How can a small helical protein cover exposed hydrophobic side chains while also satisfying the charges and backbone groups among them? That is the problem posed by this site on a bacterial thioredoxin-like fold domain-containing protein.

Target sequence: MTFGEGNKNVYVFVDLNCPACQHEFNFILKSAKSHQTKVTFIPVAFVKPKDSVDKAVALLSVIENKERQALLHRLIQNQPFSALITDSHTSNREGALALKANMTAFFEQPNPVTPYIVTLTERGYQRIGTTNRDTIEKIFVHSIPSASSMKQSEARDIQQR

Starting minibinder, 63 residues: NYQEDYDFIMELFRKARRILEESPPGDEEDREEAQALIDIAEILARVLPFYMANPGIAEVYYQ

A model of the two together, with the target as the first chain:
Amino acid sequence: MTFGEGNKNVYVFVDLNCPACQHEFNFILKSAKSHQTKVTFIPVAFVKPKDSVDKAVALLSVIENKERQALLHRLIQNQPFSALITDSHTSNREGALALKANMTAFFEQPNPVTPYIVTLTERGYQRIGTTNRDTIEKIFVHSIPSASSMKQSEARDIQQR
Amino acid sequence: NYQEDYDFIMELFRKARRILEESPPGDEEDREEAQALIDIAEILARVLPFYMANPGIAEVYYQ
Repeated sequence: MTFGEGNKNVYVFVDLNCPACQHEFNFILKSAKSHQTKVTFIPVAFVKPKDSVDKAVALLSVIENKERQALLHRLIQNQPFSALITDSHTSNREGALALKANMTAFFEQPNPVTPYIVTLTERGYQRIGTTNRDTIEKIFVHSIPSASSMKQSEARDIQQR
Repeated sequence: NYQEDYDFIMELFRKARRILEESPPGDEEDREEAQALIDIAEILARVLPFYMANPGIAEVYYQ
């Protein structure tokens, strides 16, 4: 799910049950807006495995970006939702495939901790897990447009770099 | 709770097995869903021991 406008992209791997992600969520959104930068949140699941997987699959199964944005706001505040991944009578193919891809990409990174922030800078892609607001602000200050800035590429673009 | 986490991992494996057992032969969509559940379960099984052995890391980065 992507928030904001502009030709710069910042990607943030999150676990929806991670306290640091919950605490910094609004600051990250504010920083993206202040720097005219699109921010894309990439759900992964490990903090509370069952609940994090159910939240991530629910979020990743929604197609429309506005609905994803609204659902992300609810899930990060621990609001009610439908948990479906282990229900034997429902299919979760799209959400499960997306979550598998996100978790593969995230856990291949050195020191994978959430929030994990990725953006292109003049020195190449920067990848850092941080809760420090000054550090987060500097990431947004140093982010630059890429040749593919109009594409809403998620974990796969990050992994190819 | 470690046991609840491992029980959930086993539930993912059981659902993947059920999908494959109940699926028509050659159903690519069912095979892909089952494989995704298996991959998620395997990733969780790999990473949970690290976070259980290092609870301070989880508290520092997720508190």

None of these binders has been made or assayed, so all structures and binding effects are predictions.

At the start, binder helix 1 lies against target P49 and the stretch around target I85. Helix 2 follows the target helix that bears R93, K100, M103 and F107, and a tail loop reaches target V113. Target residues are always labelled as such, and all others belong to the binder. Each variant is built on the best design so far and compared with it.

## Variant 1

What happens with K15->E in helix 1, together with E59->A and Q63->N in the tail?

Result: Computed binding goes down, and the starting design stays. K15 hydrogen-bonds to the backbone of target I85, D87 and T90, whereas E15 makes no lasting contact. Glutamate cannot donate such bonds, a likely cause, although the tail mutations are not tested separately.

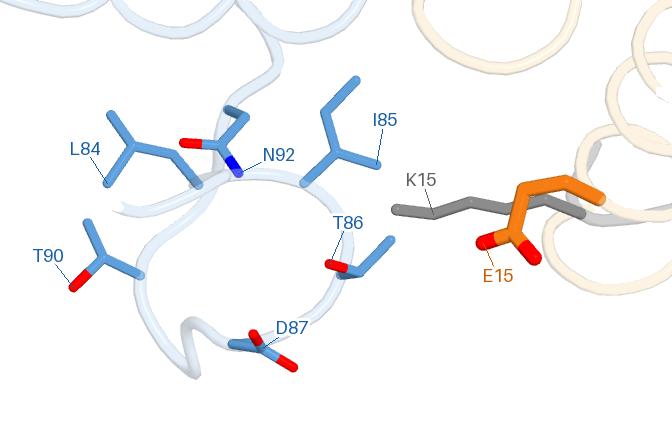
K15->E near target I85, D87 and T90, with the old side chain gray, the new one orange and target residues blue. Each close-up shows one of several predicted models, with close polar atoms joined by dashes; a bond that most other predictions lack is treated as absent in the text.

## Variant 2

How does K15->L fare on its own?

Result: It is predicted to bind better and is carried forward. Leucine trades lysine's backbone hydrogen bonds for packing against target I85 and T90. R18 gains a hydrogen bond to the backbone of target H89, and L37 shifts from target I85 to target S91 and A96. A nonpolar group may be cheaper to bury here than a charge.

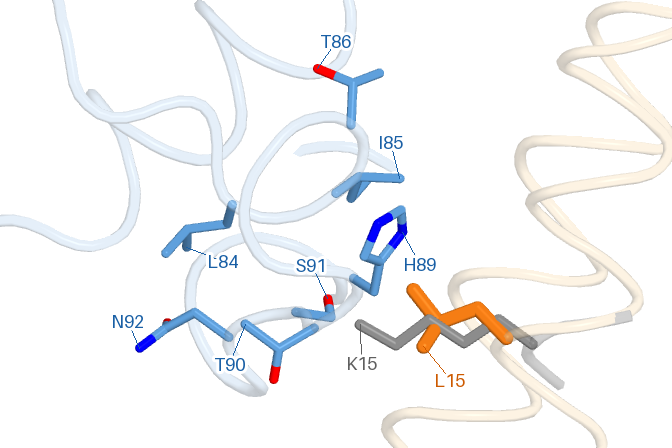
K15->L beside target I85, H89 and T90.

## Variant 3

What follows from E4->D in helix 1 and Y51->A in helix 2?

Result: The pair is predicted to be harmless, but brings no gain and is not kept. Alanine gives up contacts with target F46 and F107 and a hydrogen bond to the backbone of target P112, while position 4 stops grazing target K50. The contacts do not explain why these losses cost so little.

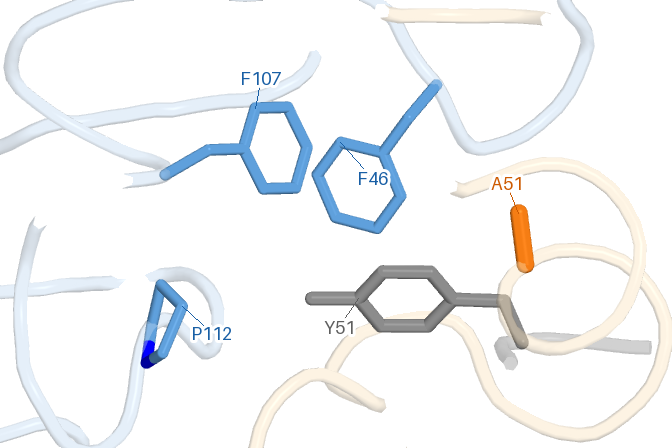
Y51->A with target F46, F107 and P112.

## Variant 4

Does shortening two side chains, by E11->D in helix 1 and I43->V in helix 2, matter?

Result: The variant is predicted to bind worse and is dropped. D11 loses faint contacts with target I85, T86 and H89. V43 still meets target M103 and F107, but may fill the space less well than isoleucine. Either mutation could be responsible.

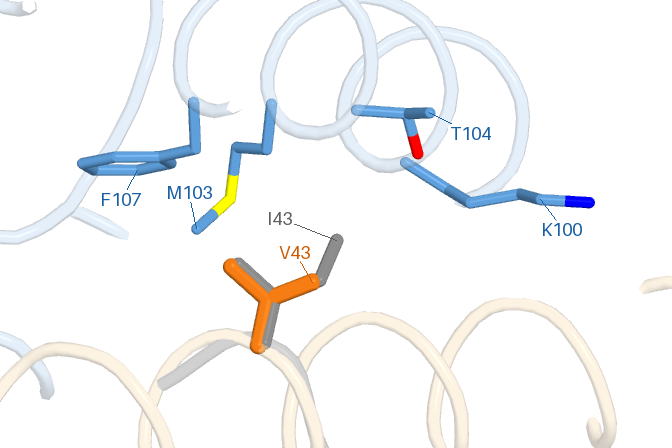
I43->V beside target M103 and F107.

## Variant 5

What is the effect of F50->I in helix 2 with V60->F in the tail?

Result: Computed binding goes up, and both mutations join L15 in the best design so far. Position 50 has no stable contact before or after, and F60 gains only a glancing one with target T131. These contacts hardly explain the improvement.

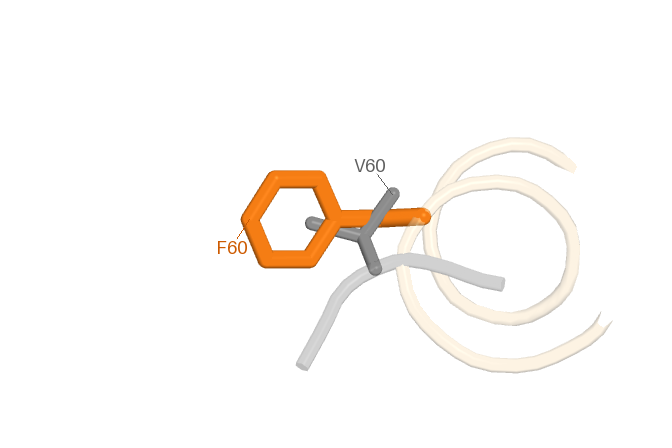
V60->F, with no target residue near enough to draw.

## Variant 6

How does the design respond to L44->M in helix 2?

Result: Computed binding falls sharply, so leucine stays. L44 sits against target F46, P49 and M103. Methionine keeps the last two and reaches target A45 and V53, but loses target F46. Both side chains are hydrophobic, which suggests that leucine's compact, branched shape fits better than a longer, flexible one.

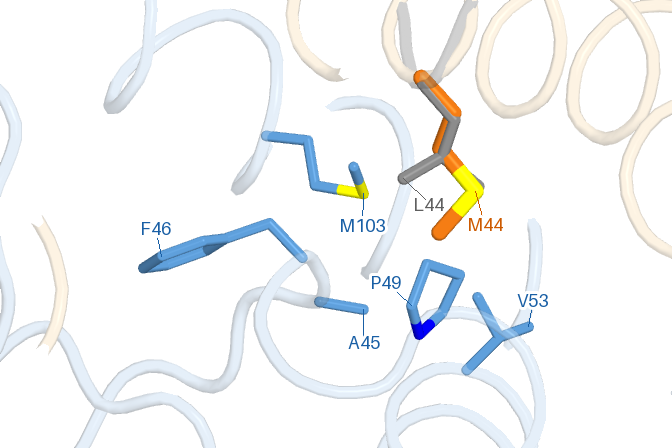
L44->M among target A45, F46, P49, V53 and M103.

## Variant 7

What does E11->I do in helix 1?

Result: It is predicted to be very harmful and is discarded. E11 only brushes target I85, T86 and H89. Isoleucine instead rests against the charged target D87, while F8 loses target I85 and T86 and L12 loses target I85. The new contact apparently comes at the price of unseating neighboring hydrophobic residues.

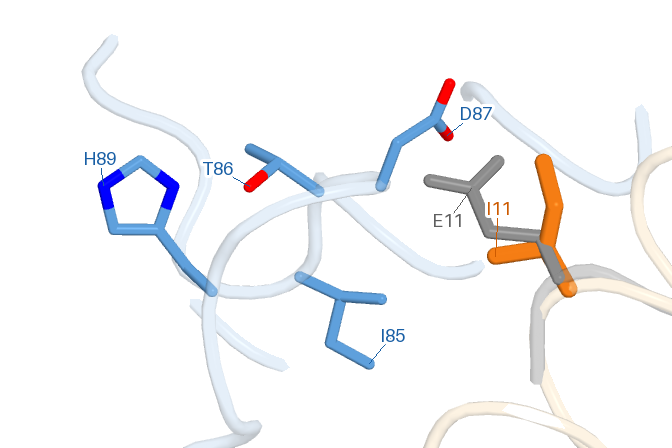
E11->I near target I85, T86, D87 and H89.

## Variant 8

What comes of pairing R18->E in helix 1 with Y61->F in the tail?

Result: Computed binding goes down, and the pair is not adopted. The hydrogen bond from R18 to the backbone of target H89 gives way to a faint touch. Position 61 loses target V113, and I40 loses target A96. The cost cannot be assigned to either mutation alone.

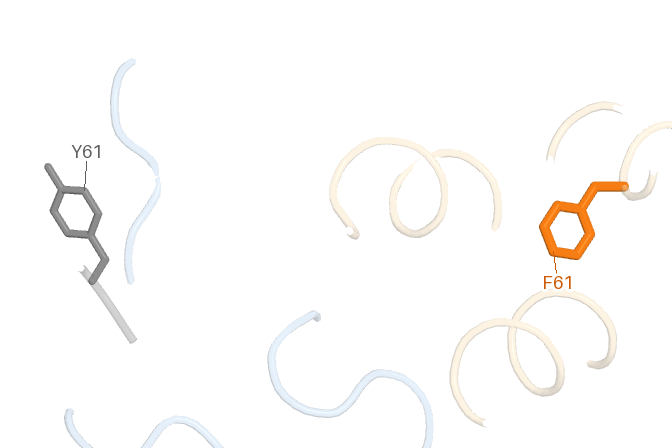
Y61->F, with the old binder laid onto the new pose and no target residue near enough to draw.

## Variant 9

What about P49->I in binder helix 2, with E59->G and Y61->F in the tail?

Result: This combination is predicted to be helpful, and all three mutations are carried forward. Where Y61 meets target V113, F61 nestles against target F46, F107 and P112. The backbones of F61 and Q63 hydrogen-bond to that of target T114, and Y62 reaches target V47. Meanwhile L48 loses target P49, and Y51 loses target F46.

Neither I49 nor G59 has a lasting target contact. Since Y61->F gives no such docking in variant 8, removing proline, adding glycine, or both may let the tail take a new path.

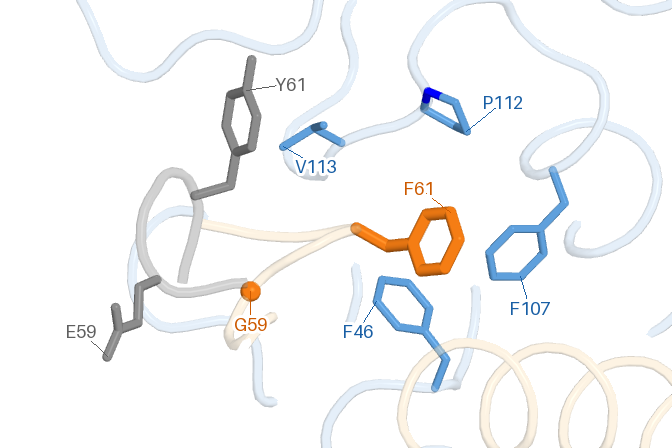
Y61->F and E59->G with target F46, F107, P112 and V113, the old binder laid onto the new pose.

## Variant 10

What does reversing a charge in helix 2, by E33->K, do?

Result: The variant is predicted to bind far worse, so E33 remains. Lysine hydrogen-bonds to target N92 instead of target S91 and still lies against target R93, where like charges probably repel. The disturbance extends to helix 1, as F8, L12 and L15 all lose target I85.

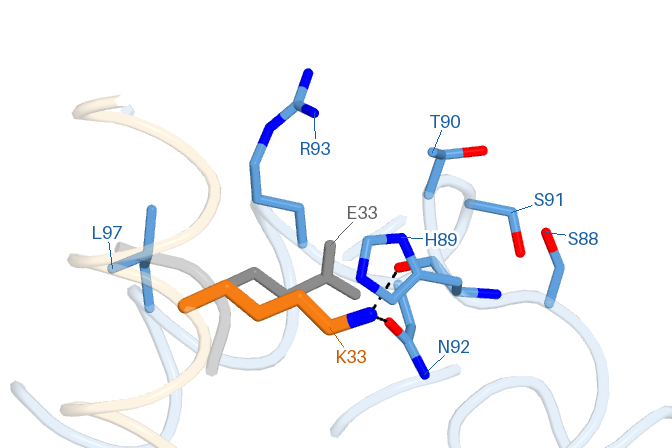
E33->K beside target S91, N92 and R93.

## Variant 11

How do F8->L in helix 1 and Q63->E in the tail fare together?

Result: Computed binding drops steeply, and neither is kept. Beforehand, F8 spans target P49, K50, V53, I85 and T86, and Q63 makes backbone hydrogen bonds with target A20 and T114. The variant cannot be placed reliably, so lost ring packing and an unwelcome charge are only possible explanations.

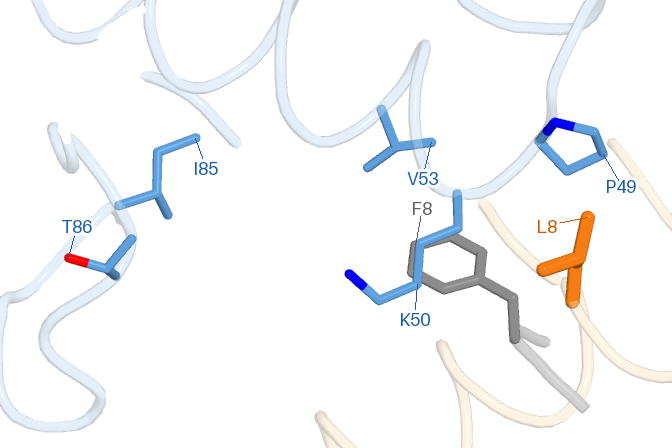
F8->L with target P49, K50, V53, I85 and T86.

## Variant 12

What happens when helix 2 takes both A36->L and I43->T?

Result: The pair is predicted to be strongly harmful and is set aside. L36 keeps target A96 and L97 and adds target K100. T43 still meets target M103 and F107, but I40 loses target M103. Extra bulk at 36 might lift the helix, or a hydroxyl at 43 might suit its nonpolar surroundings poorly.

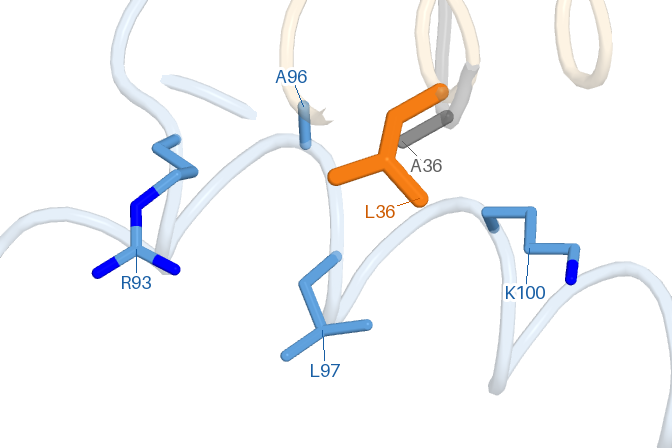
A36->L near target R93, A96, L97 and K100.

## Variant 13

Does E29->N in helix 2 make a difference?

Result: Computed binding is essentially unchanged, and the best design so far keeps E29. Both side chains lie against target R93, which suggests that this contact does not need a negative charge.

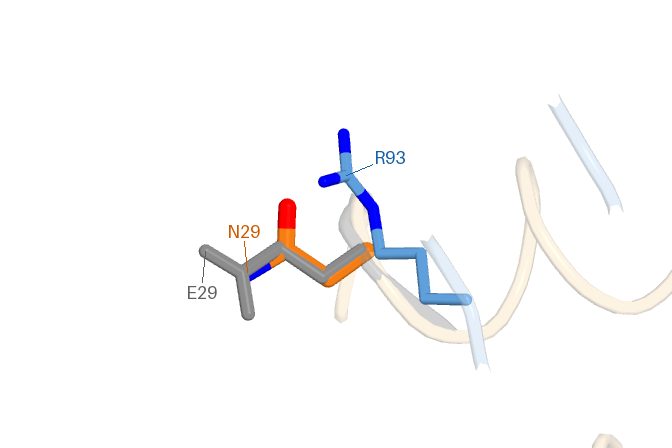
E29->N beside target R93.

## Variant 14

How does helix 1 respond to F8->Y with R18->E?

Result: This variant is predicted to bind worse and is dropped. Y8 keeps target P49, K50 and V53 but loses target I85 and T86. L12 and L15 lose their contacts too, and E18 lacks the bond to target H89. New salt bridges from E29 and D30 to target R93 apparently do not compensate. R18->E also appears in variant 8, making it a suspect, but it is not isolated.

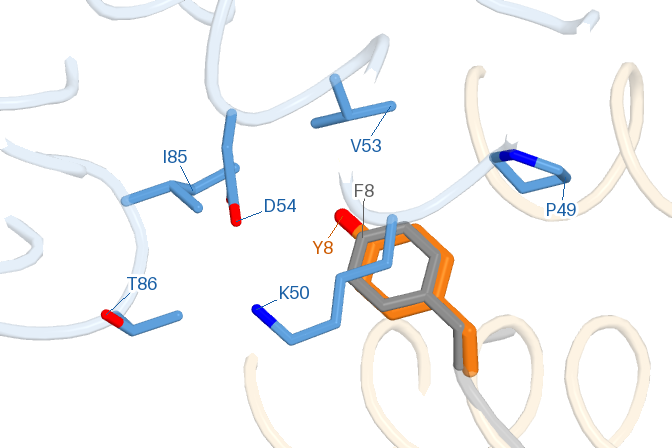
F8->Y among target P49, K50, V53, I85 and T86.

## Variant 15

What is the effect of L12->V in helix 1 with L44->R in helix 2?

Result: Computed binding goes far down, and both leucines stay. L12 normally touches target I85, and L44 meets target F46, P49 and M103. No dependable bound structure emerges for the variant. Burying arginine's charge in that hydrophobic patch is a plausible cause, though valine may contribute.

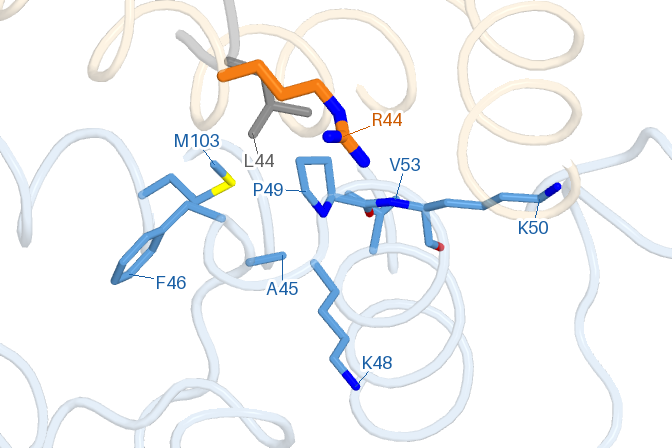
L44->R near target F46, P49 and M103, with the variant laid onto the earlier design's pose.

## Variant 16

What follows from E11->R in helix 1, L37->Q in helix 2 and F61->Y in the tail?

Result: Together they are predicted to be very harmful, and none is retained. They alter the light contact around target T86, the L37 contact with target S91, and the ring against target F46, F107 and P112. Added polarity at 37 or 61 could be costly, but the variant's placement is too uncertain to tell.

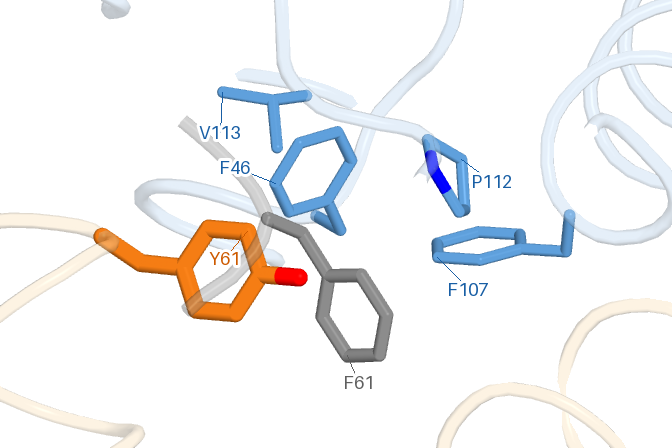
F61->Y near target F46, F107 and P112, with the variant laid onto the earlier design's pose.

## Variant 17

What about N1->S at the N terminus, L15->K in helix 1 and F60->R in the tail?

Result: Computed binding goes down, so the best design so far stands. Contacts at 1 and 60 are unchanged. K15 replaces packing against target I85 and T90 with a hydrogen bond to the backbone of target T90, while F8, R18 and L37 lose their links to target I85, H89 and S91, respectively. This agrees with the preference for leucine isolated in variant 2.

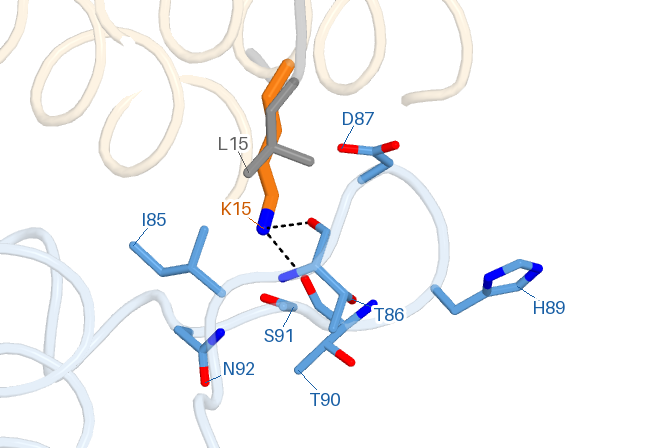
L15->K beside target I85, H89, T90 and S91.

## Variant 18

How do A36->G and L37->I in helix 2 fare with Y62->F in the tail?

Result: The variant is predicted to bind much worse and is not kept. Previously A36 meets target A96 and L97, L37 meets target S91, and Y62 covers target C18, P19, F46 and V47. The new contacts cannot be modelled with confidence. Glycine and β-branched isoleucine may weaken the helix, or the lost hydroxyl may matter.

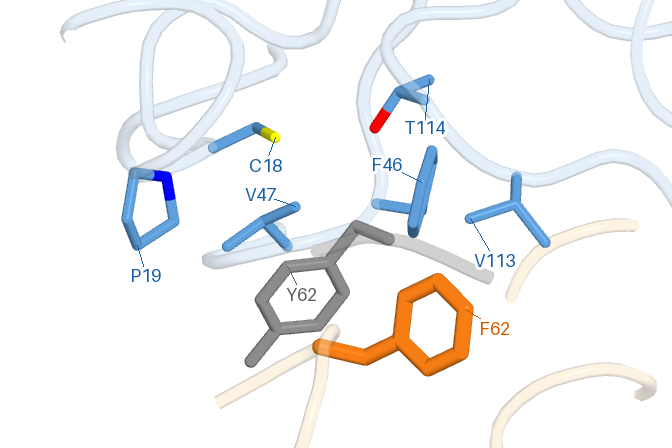
Y62->F near target C18, P19, F46 and V47, with the variant laid onto the earlier design's pose.

## What the target wants

The best design overall is variant 9, carrying K15->L, P49->I, F50->I, E59->G, V60->F and Y61->F. It is predicted to bind far better than the start, with a confidently modelled interface.

Final sequence: NYQEDYDFIMELFRLARRILEESPPGDEEDREEAQALIDIAEILARVLIIYMANPGIAGFFYQ

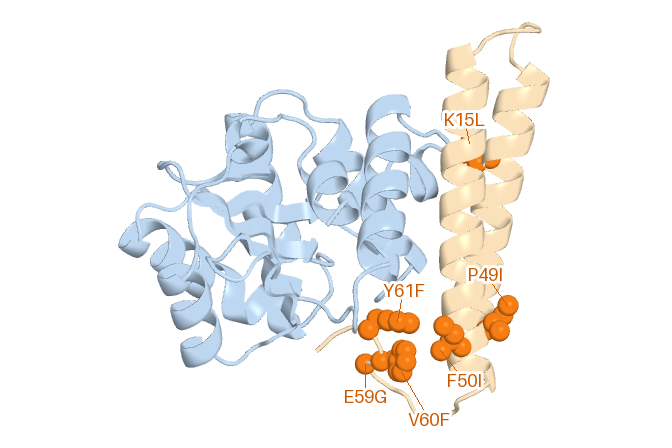
The final complex, with the target pale blue, the binder pale orange and side chains that differ from the start as orange spheres.

The predictions favor a closely fitted hydrophobic face. On helix 1, aromatic F8 bridges target P49 and I85, with L12 and L15 also gathered around target I85. On helix 2, small A36 and aliphatic I40, I43 and V47 follow the target helix from A96 to F107. L37 rests on target S91, and branched L44 fits against target F46, P49 and M103.

Around this face, they favor complementary polar groups: acidic E32 and E33 near target R93, D39 at target K100, and R18 donating a hydrogen bond to the backbone of target H89. They also favor a tail that can set aromatic F61 and Y62 against target F46 and pair its backbone with target T114 and A20.

The clearest things to avoid, from single mutations, are methionine at 44, isoleucine at 11, and lysine at 33 or, less severely, at 15. Combined mutations also caution against replacing F8, placing an acid at 18, resizing A36, or making 37, 43 or 44 polar. In these predictions, a new contact rarely pays when it pulls helix 1 off target I85.